User: What surface of ribosome-binding factor A from Planctomycetaceae does this nanobody cover?

Target: MSKKPVRRGRSVSKFGDVPRRPDRKTLQLCEQVRHTLEYVLTGELDDDQLRMLYVAKVEPAPDADRLMVTVVPLTKDLRPDPVEVTTRLHANAPRLRAAVAASISRRKVPDLMYRFVETDPAAAEGSSSRGAEAVEEE

Starting nanobody: QVQLQESGGGLVQAGGSLRLSCAASGSSISGYAVGWYRQAPGKQREFVAISRLRATIYAGSVKGRFTISRDNAKNTVYLQMNSLEPEDTAVYYCNVNRRWDEYWGQGTQVTVSA

Reply: It covers a helical patch around target Glu38, Tyr39 and Thr42, a strand bearing Tyr54, and loops around Leu74 and Asp120. CDR2 lies against the helical patch, while CDR3 reaches the strand and loops. Numbering is sequential along each chain, without an antibody scheme. All structures and binding effects here are computed, not measured.

User: What does W100Y do to the nanobody?

Reply: W100Y is predicted to weaken binding. In CDR3, Trp100 hydrogen-bonds to the backbone of target Pro73 and rests against Lys76, Thr119, Asp120 and Pro121. The smaller tyrosine meets only target Ala122, the pose shifts, and binder Asn97 loses a hydrogen bond. The starting design remains the running best.

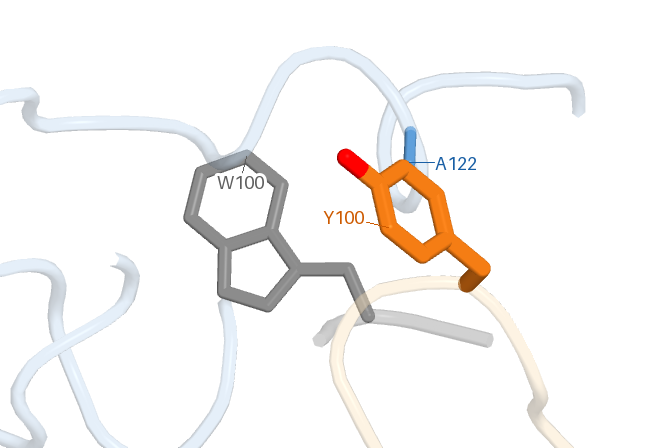
W100Y near target Ala122, with the old binder laid onto the new pose, the old side chain gray, the new one orange and target residues blue. Only one of the repeated predictions is pictured each time, with dashes for its possible hydrogen bonds; the text follows the consensus of the predictions, so the two can differ.

User: And N97D?

Reply: N97D is predicted to be neutral and is not kept. Asn97 in CDR3 hydrogen-bonds to the backbone of target Leu74, whereas aspartate only grazes Thr75. That bond may be dispensable, or offset by a new contact between binder Ile50 and target Leu78.

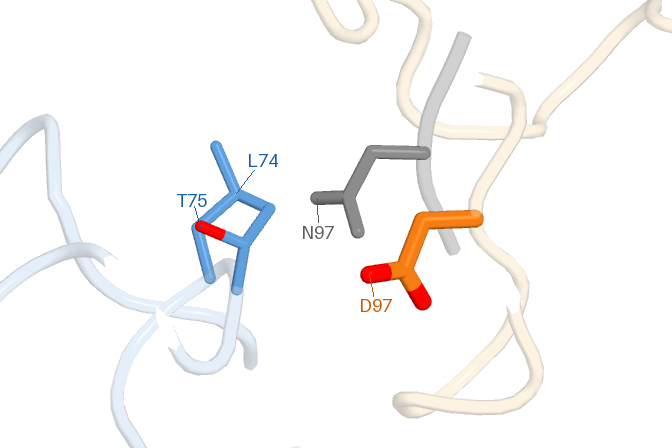
N97D beside target Leu74 and Thr75.

User: What about D101V?

Reply: Predicted affinity rises with D101V, and this variant becomes the running best. The edit removes a negative charge from CDR3, but neither residue touches the target consistently, so the contacts do not explain the gain.

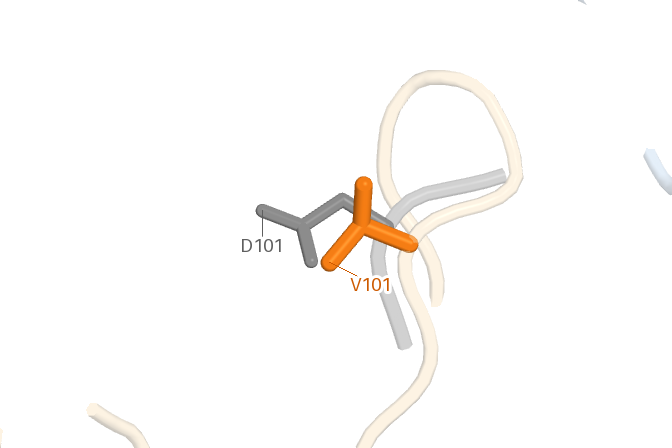
D101V, with no target residue close enough to draw.

User: How does R99M/W100G fare?

Reply: Predicted affinity decreases with R99M/W100G. Binder Arg99 gives up a salt bridge to target Glu125, and Trp100 its hydrogen bond and broad packing. Methionine and glycine only skim the target in a shifted pose. Either loss could be responsible, and both edits are dropped.

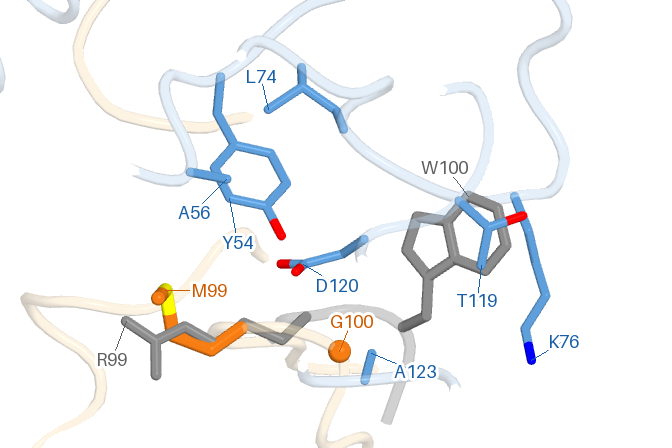
R99M/W100G among target Tyr54, Ala56, Lys76 and Asp120.

User: What happens with I50Y?

Reply: I50Y is predicted to be deleterious. Ile50 in CDR2 touches target Thr75, and tyrosine adds Leu74, but the pose moves and binder Arg54 loses contact with target Thr42. The ring may be too bulky here, so isoleucine stays.

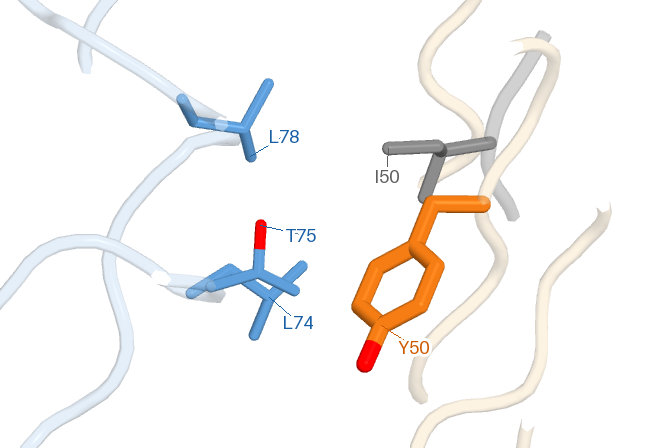
I50Y near target Leu74, Thr75 and Leu78.

User: And R52I?

Reply: Predicted affinity falls sharply with R52I, which is discarded. Arg52 in CDR2 forms a salt bridge with target Glu38 and lies against Leu74. Isoleucine keeps only the Leu74 contact, suggesting that the glutamate needs a polar partner.

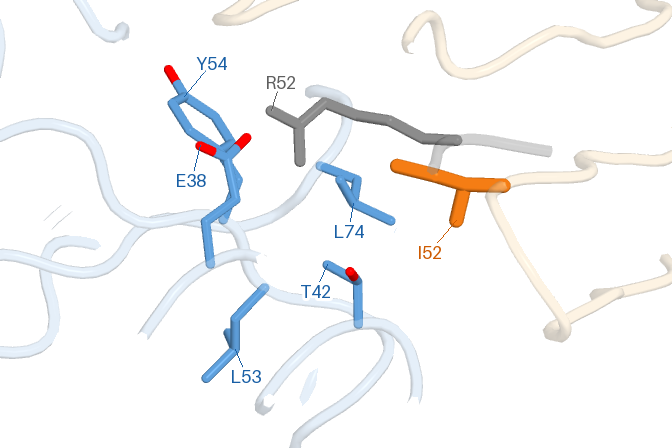
R52I with target Glu38, Thr42, Tyr54 and Leu74.

User: What does Y32I/R54L do?

Reply: Y32I/R54L is predicted to strengthen binding, and both edits join D101V in the running best. Like the arginine, Leu54 in CDR2 covers target Tyr39, Thr42 and Gly43, and its backbone now hydrogen-bonds to Thr42. Leucine plausibly suits this uncharged patch, although binder Ile50 loses its Thr75 contact and Asn97 its hydrogen bond. Position 32 in CDR1 makes no lasting contact before or after, but neither edit appears alone, so the credit cannot be assigned.

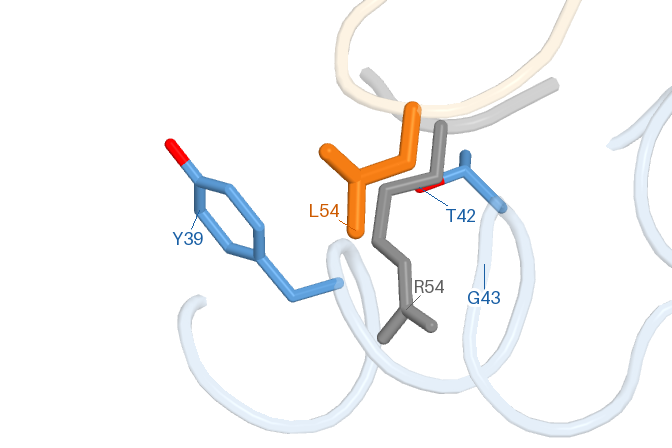
R54L against target Tyr39, Thr42 and Gly43, with the old binder laid onto the new pose.

User: How about L54F/R99I?

Reply: L54F/R99I is predicted to weaken binding greatly and is not adopted. Binder Phe54 covers the same patch as leucine but lacks the backbone hydrogen bond. Binder Ile99 touches target Tyr54 and Ala56 but cannot form the salt bridge that arginine makes with Asp120 in the running best. The pose also shifts, and either edit could contribute.

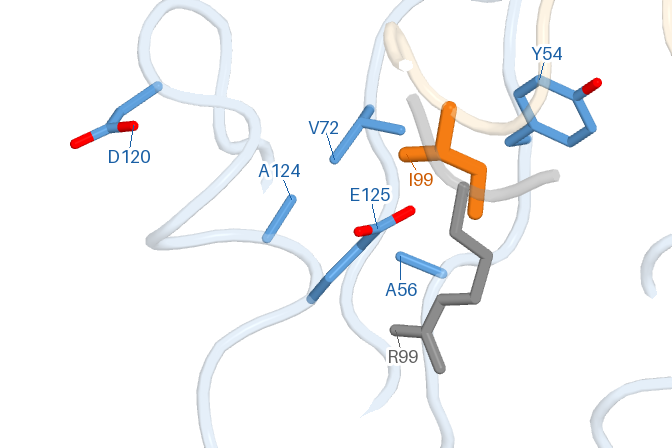
R99I near target Tyr54, Ala56, Val72 and Asp120.

User: And L54S/W100L?

Reply: Predicted affinity decreases steeply with L54S/W100L, so the running best stands. Binder Ser54 only brushes target Thr42 and Gly43, and Leu100 retains just Asp120 of tryptophan's target partners. Binder Ala55 also loses its backbone hydrogen bond to target Thr42. Shrinking both side chains probably loosens both loops at once.

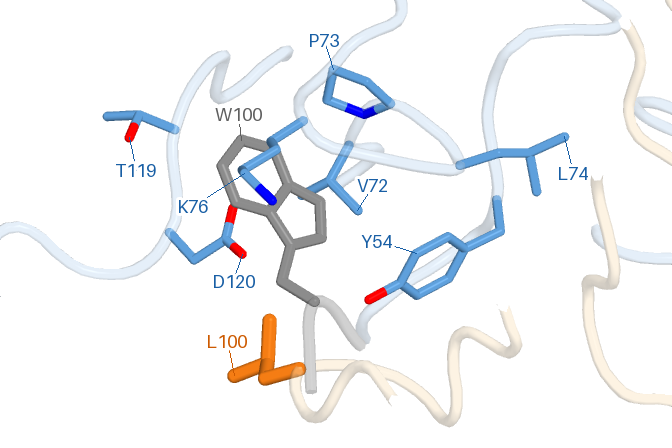
W100L among target Pro73, Lys76, Thr119 and Asp120.

User: What is the effect of A55T?

Reply: Predicted affinity falls with A55T, and alanine stays. Both CDR2 residues share a backbone-to-backbone hydrogen bond with target Thr42, but threonine loses alanine's contact with target Arg51. A branched side chain may fit this spot less well.

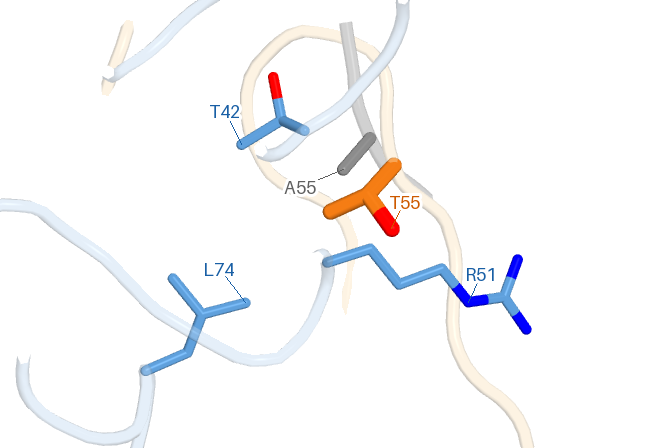
A55T beside target Thr42, Arg51 and Leu74.

User: What about R99D?

Reply: R99D is predicted to be deleterious and is left out. Binder Arg99 lies against target Tyr54 and pairs with Asp120, while aspartate offers only a hydrogen bond to Tyr54. Replacing a salt bridge with a negative charge near an acidic residue is a likely cost.

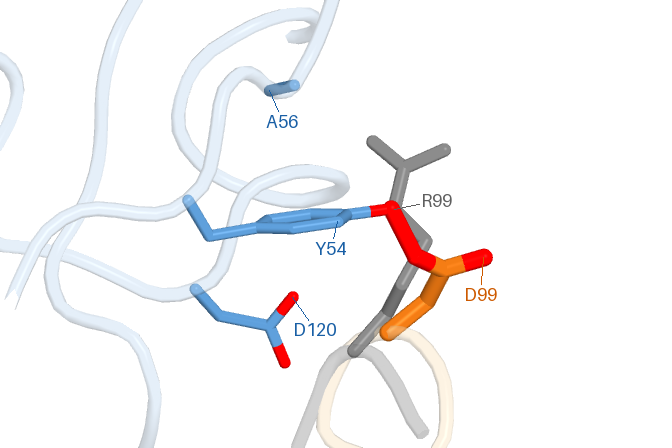
R99D with target Tyr54, Ala56 and Asp120.

User: How does R52M/W100K do?

Reply: R52M/W100K is predicted to weaken binding severely and is discarded. The variant cannot be placed reliably on the target, so its contacts are unknown. Presumably methionine cannot replace arginine's salt bridge to target Glu38, and lysine lacks the broad ring that tryptophan lays against the target loops.

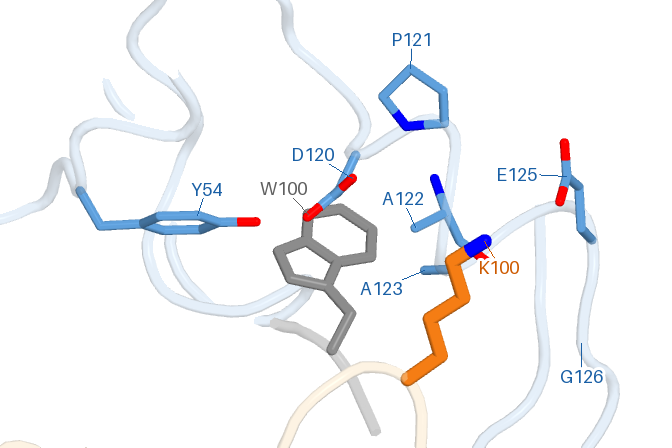
W100K near target Tyr54, Asp120 and Glu125, with the variant laid onto the earlier design's pose.

User: And R52Y?

Reply: Predicted affinity increases with R52Y, which enters the running best. Binder Arg52 pairs with target Glu38 but also sits near the positive target Arg34. Tyrosine hydrogen-bonds to Glu38, keeps the Leu74 contact and adds packing against target Thr42 and Tyr54. Unlike isoleucine, it seems to satisfy the glutamate while removing the repulsion.

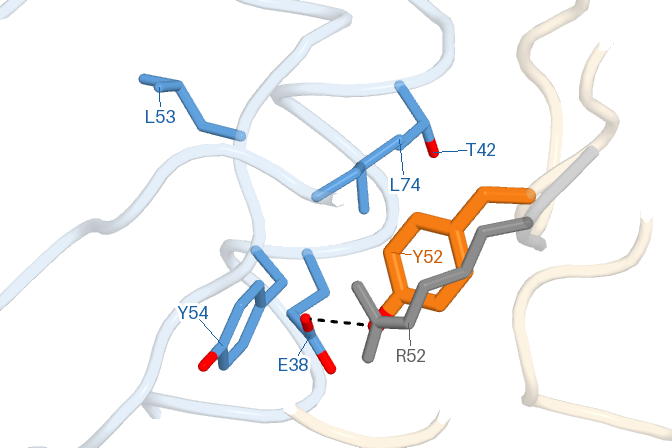
R52Y with target Glu38, Thr42, Tyr54 and Leu74.

User: What does I57V/N97S do?

Reply: Predicted affinity is about unchanged with I57V/N97S, and neither edit is kept. In CDR2, valine retains isoleucine's contacts with target Arg51 and Met52 but loses Leu78. In CDR3, serine only grazes target Thr75, where asparagine rests. These contacts may be peripheral, or offset by binder Ile50 meeting target Leu74.

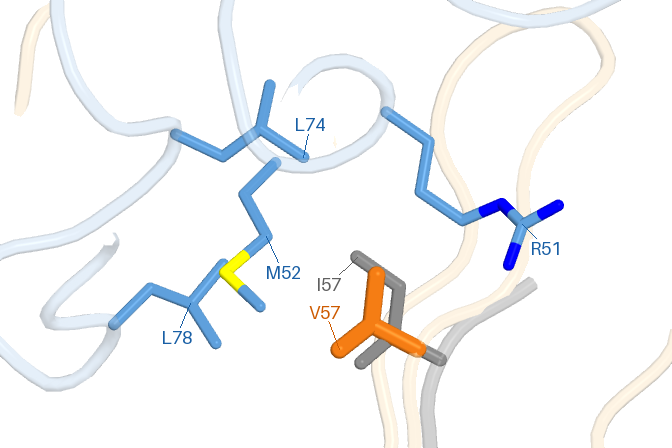
I57V near target Arg51, Met52, Leu74 and Leu78.

User: How about L53Y?

Reply: L53Y is predicted to be neutral, so leucine remains. Either side chain at this CDR2 position lies against target Glu38, Tyr39 and Thr42, and the ring and hydroxyl apparently add little.

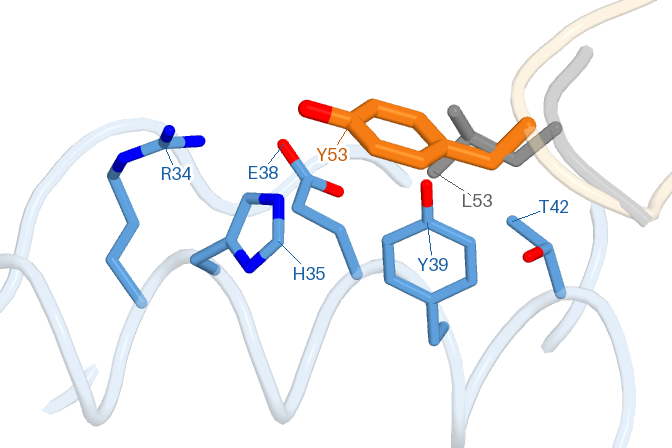
L53Y beside target Arg34, His35, Glu38, Tyr39 and Thr42.

User: And T56N?

Reply: T56N leaves predicted affinity much the same and is not carried forward. Both residues at this CDR2 position make only glancing contact with target Arg51, which probably explains the tolerance.

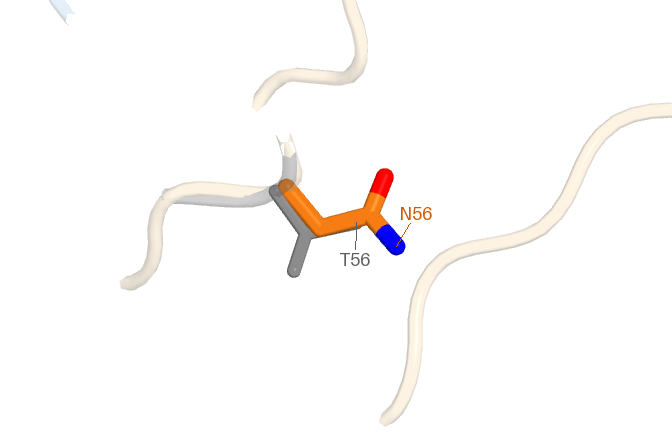
T56N, with no target residue near enough to show.

User: What happens with Y52T/L54I?

Reply: Y52T/L54I is predicted to be strongly deleterious, leaving the running best in place. No dependable pose emerges to explain it. Threonine may be too short to reach target Glu38 as tyrosine does, and isoleucine's branching may disturb the fit that leucine has against target Thr42.

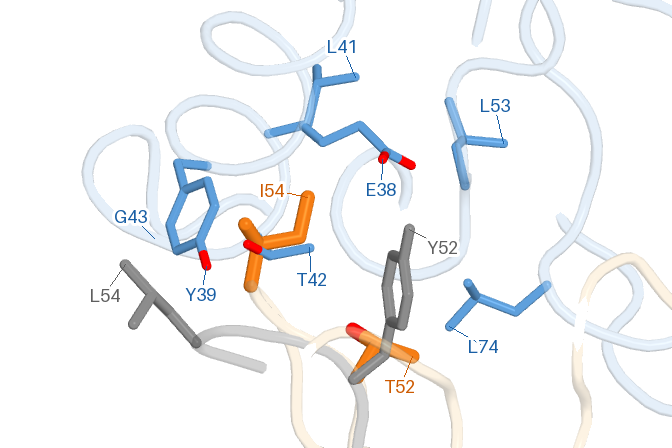
Y52T/L54I near target Glu38, Tyr39, Thr42 and Leu74, with the variant laid onto the earlier design's pose.

User: What about Y52P/R99D?

Reply: Predicted affinity falls steeply with Y52P/R99D, and the pose is again too uncertain to read. Proline cannot supply tyrosine's hydrogen bond to target Glu38 and may distort CDR2, while R99D alone is already predicted to weaken binding. Neither is kept.

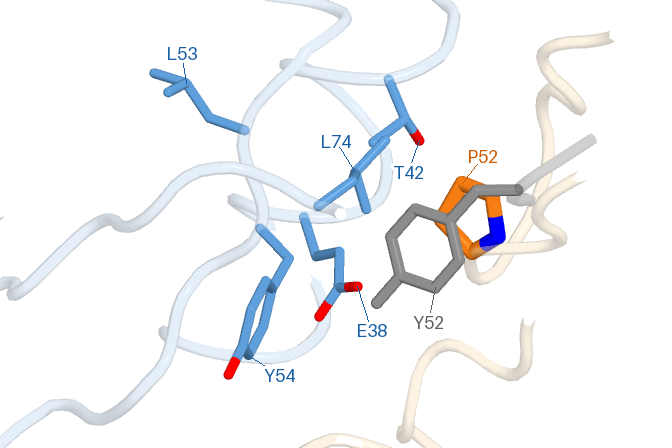
Y52P with target Glu38, Thr42, Tyr54 and Leu74.

User: Which design is best overall, and what does this target want from a binder?

Reply: The best carries Y32I/R52Y/R54L/D101V, with a confidently modelled interface and predicted affinity far above that of the starting design.

Its sequence: QVQLQESGGGLVQAGGSLRLSCAASGSSISGIAVGWYRQAPGKQREFVAISYLLATIYAGSVKGRFTISRDNAKNTVYLQMNSLEPEDTAVYYCNVNRRWVEYWGQGTQVTVSA

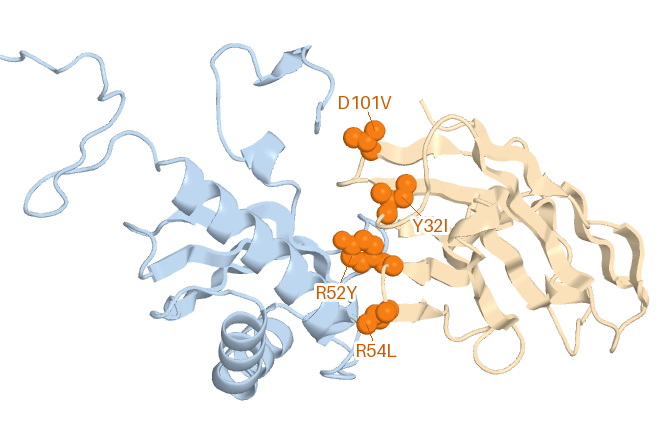
The whole final complex, with the target pale blue, the binder pale orange and side chains that differ from the start as orange spheres.

The predictions favor two anchoring regions. In CDR2, they favor a large residue at binder position 52 that can hydrogen-bond to target Glu38, with tyrosine ahead of arginine. Leucine or tyrosine at 53, leucine at 54 and a small alanine at 55 cover the patch around target Thr42, although the support for Leu54 comes only from paired edits.

In CDR3, they favor tryptophan at 100, spanning the target loops at Pro73 and Asp120, and arginine at 99, near target Tyr54 and acidic residues. Valine is preferred to aspartate at 101, for reasons the contacts leave open. Binder Tyr37 and Glu102 add polar contacts with target Asp77 and Lys76 but are never varied, while binder positions 56, 57 and 97 tolerate the modest edits tried.

The predictions disfavor losing the polar partner for target Glu38, shrinking binder Trp100, placing a negative charge at 99, and adding bulk at 50 or 55.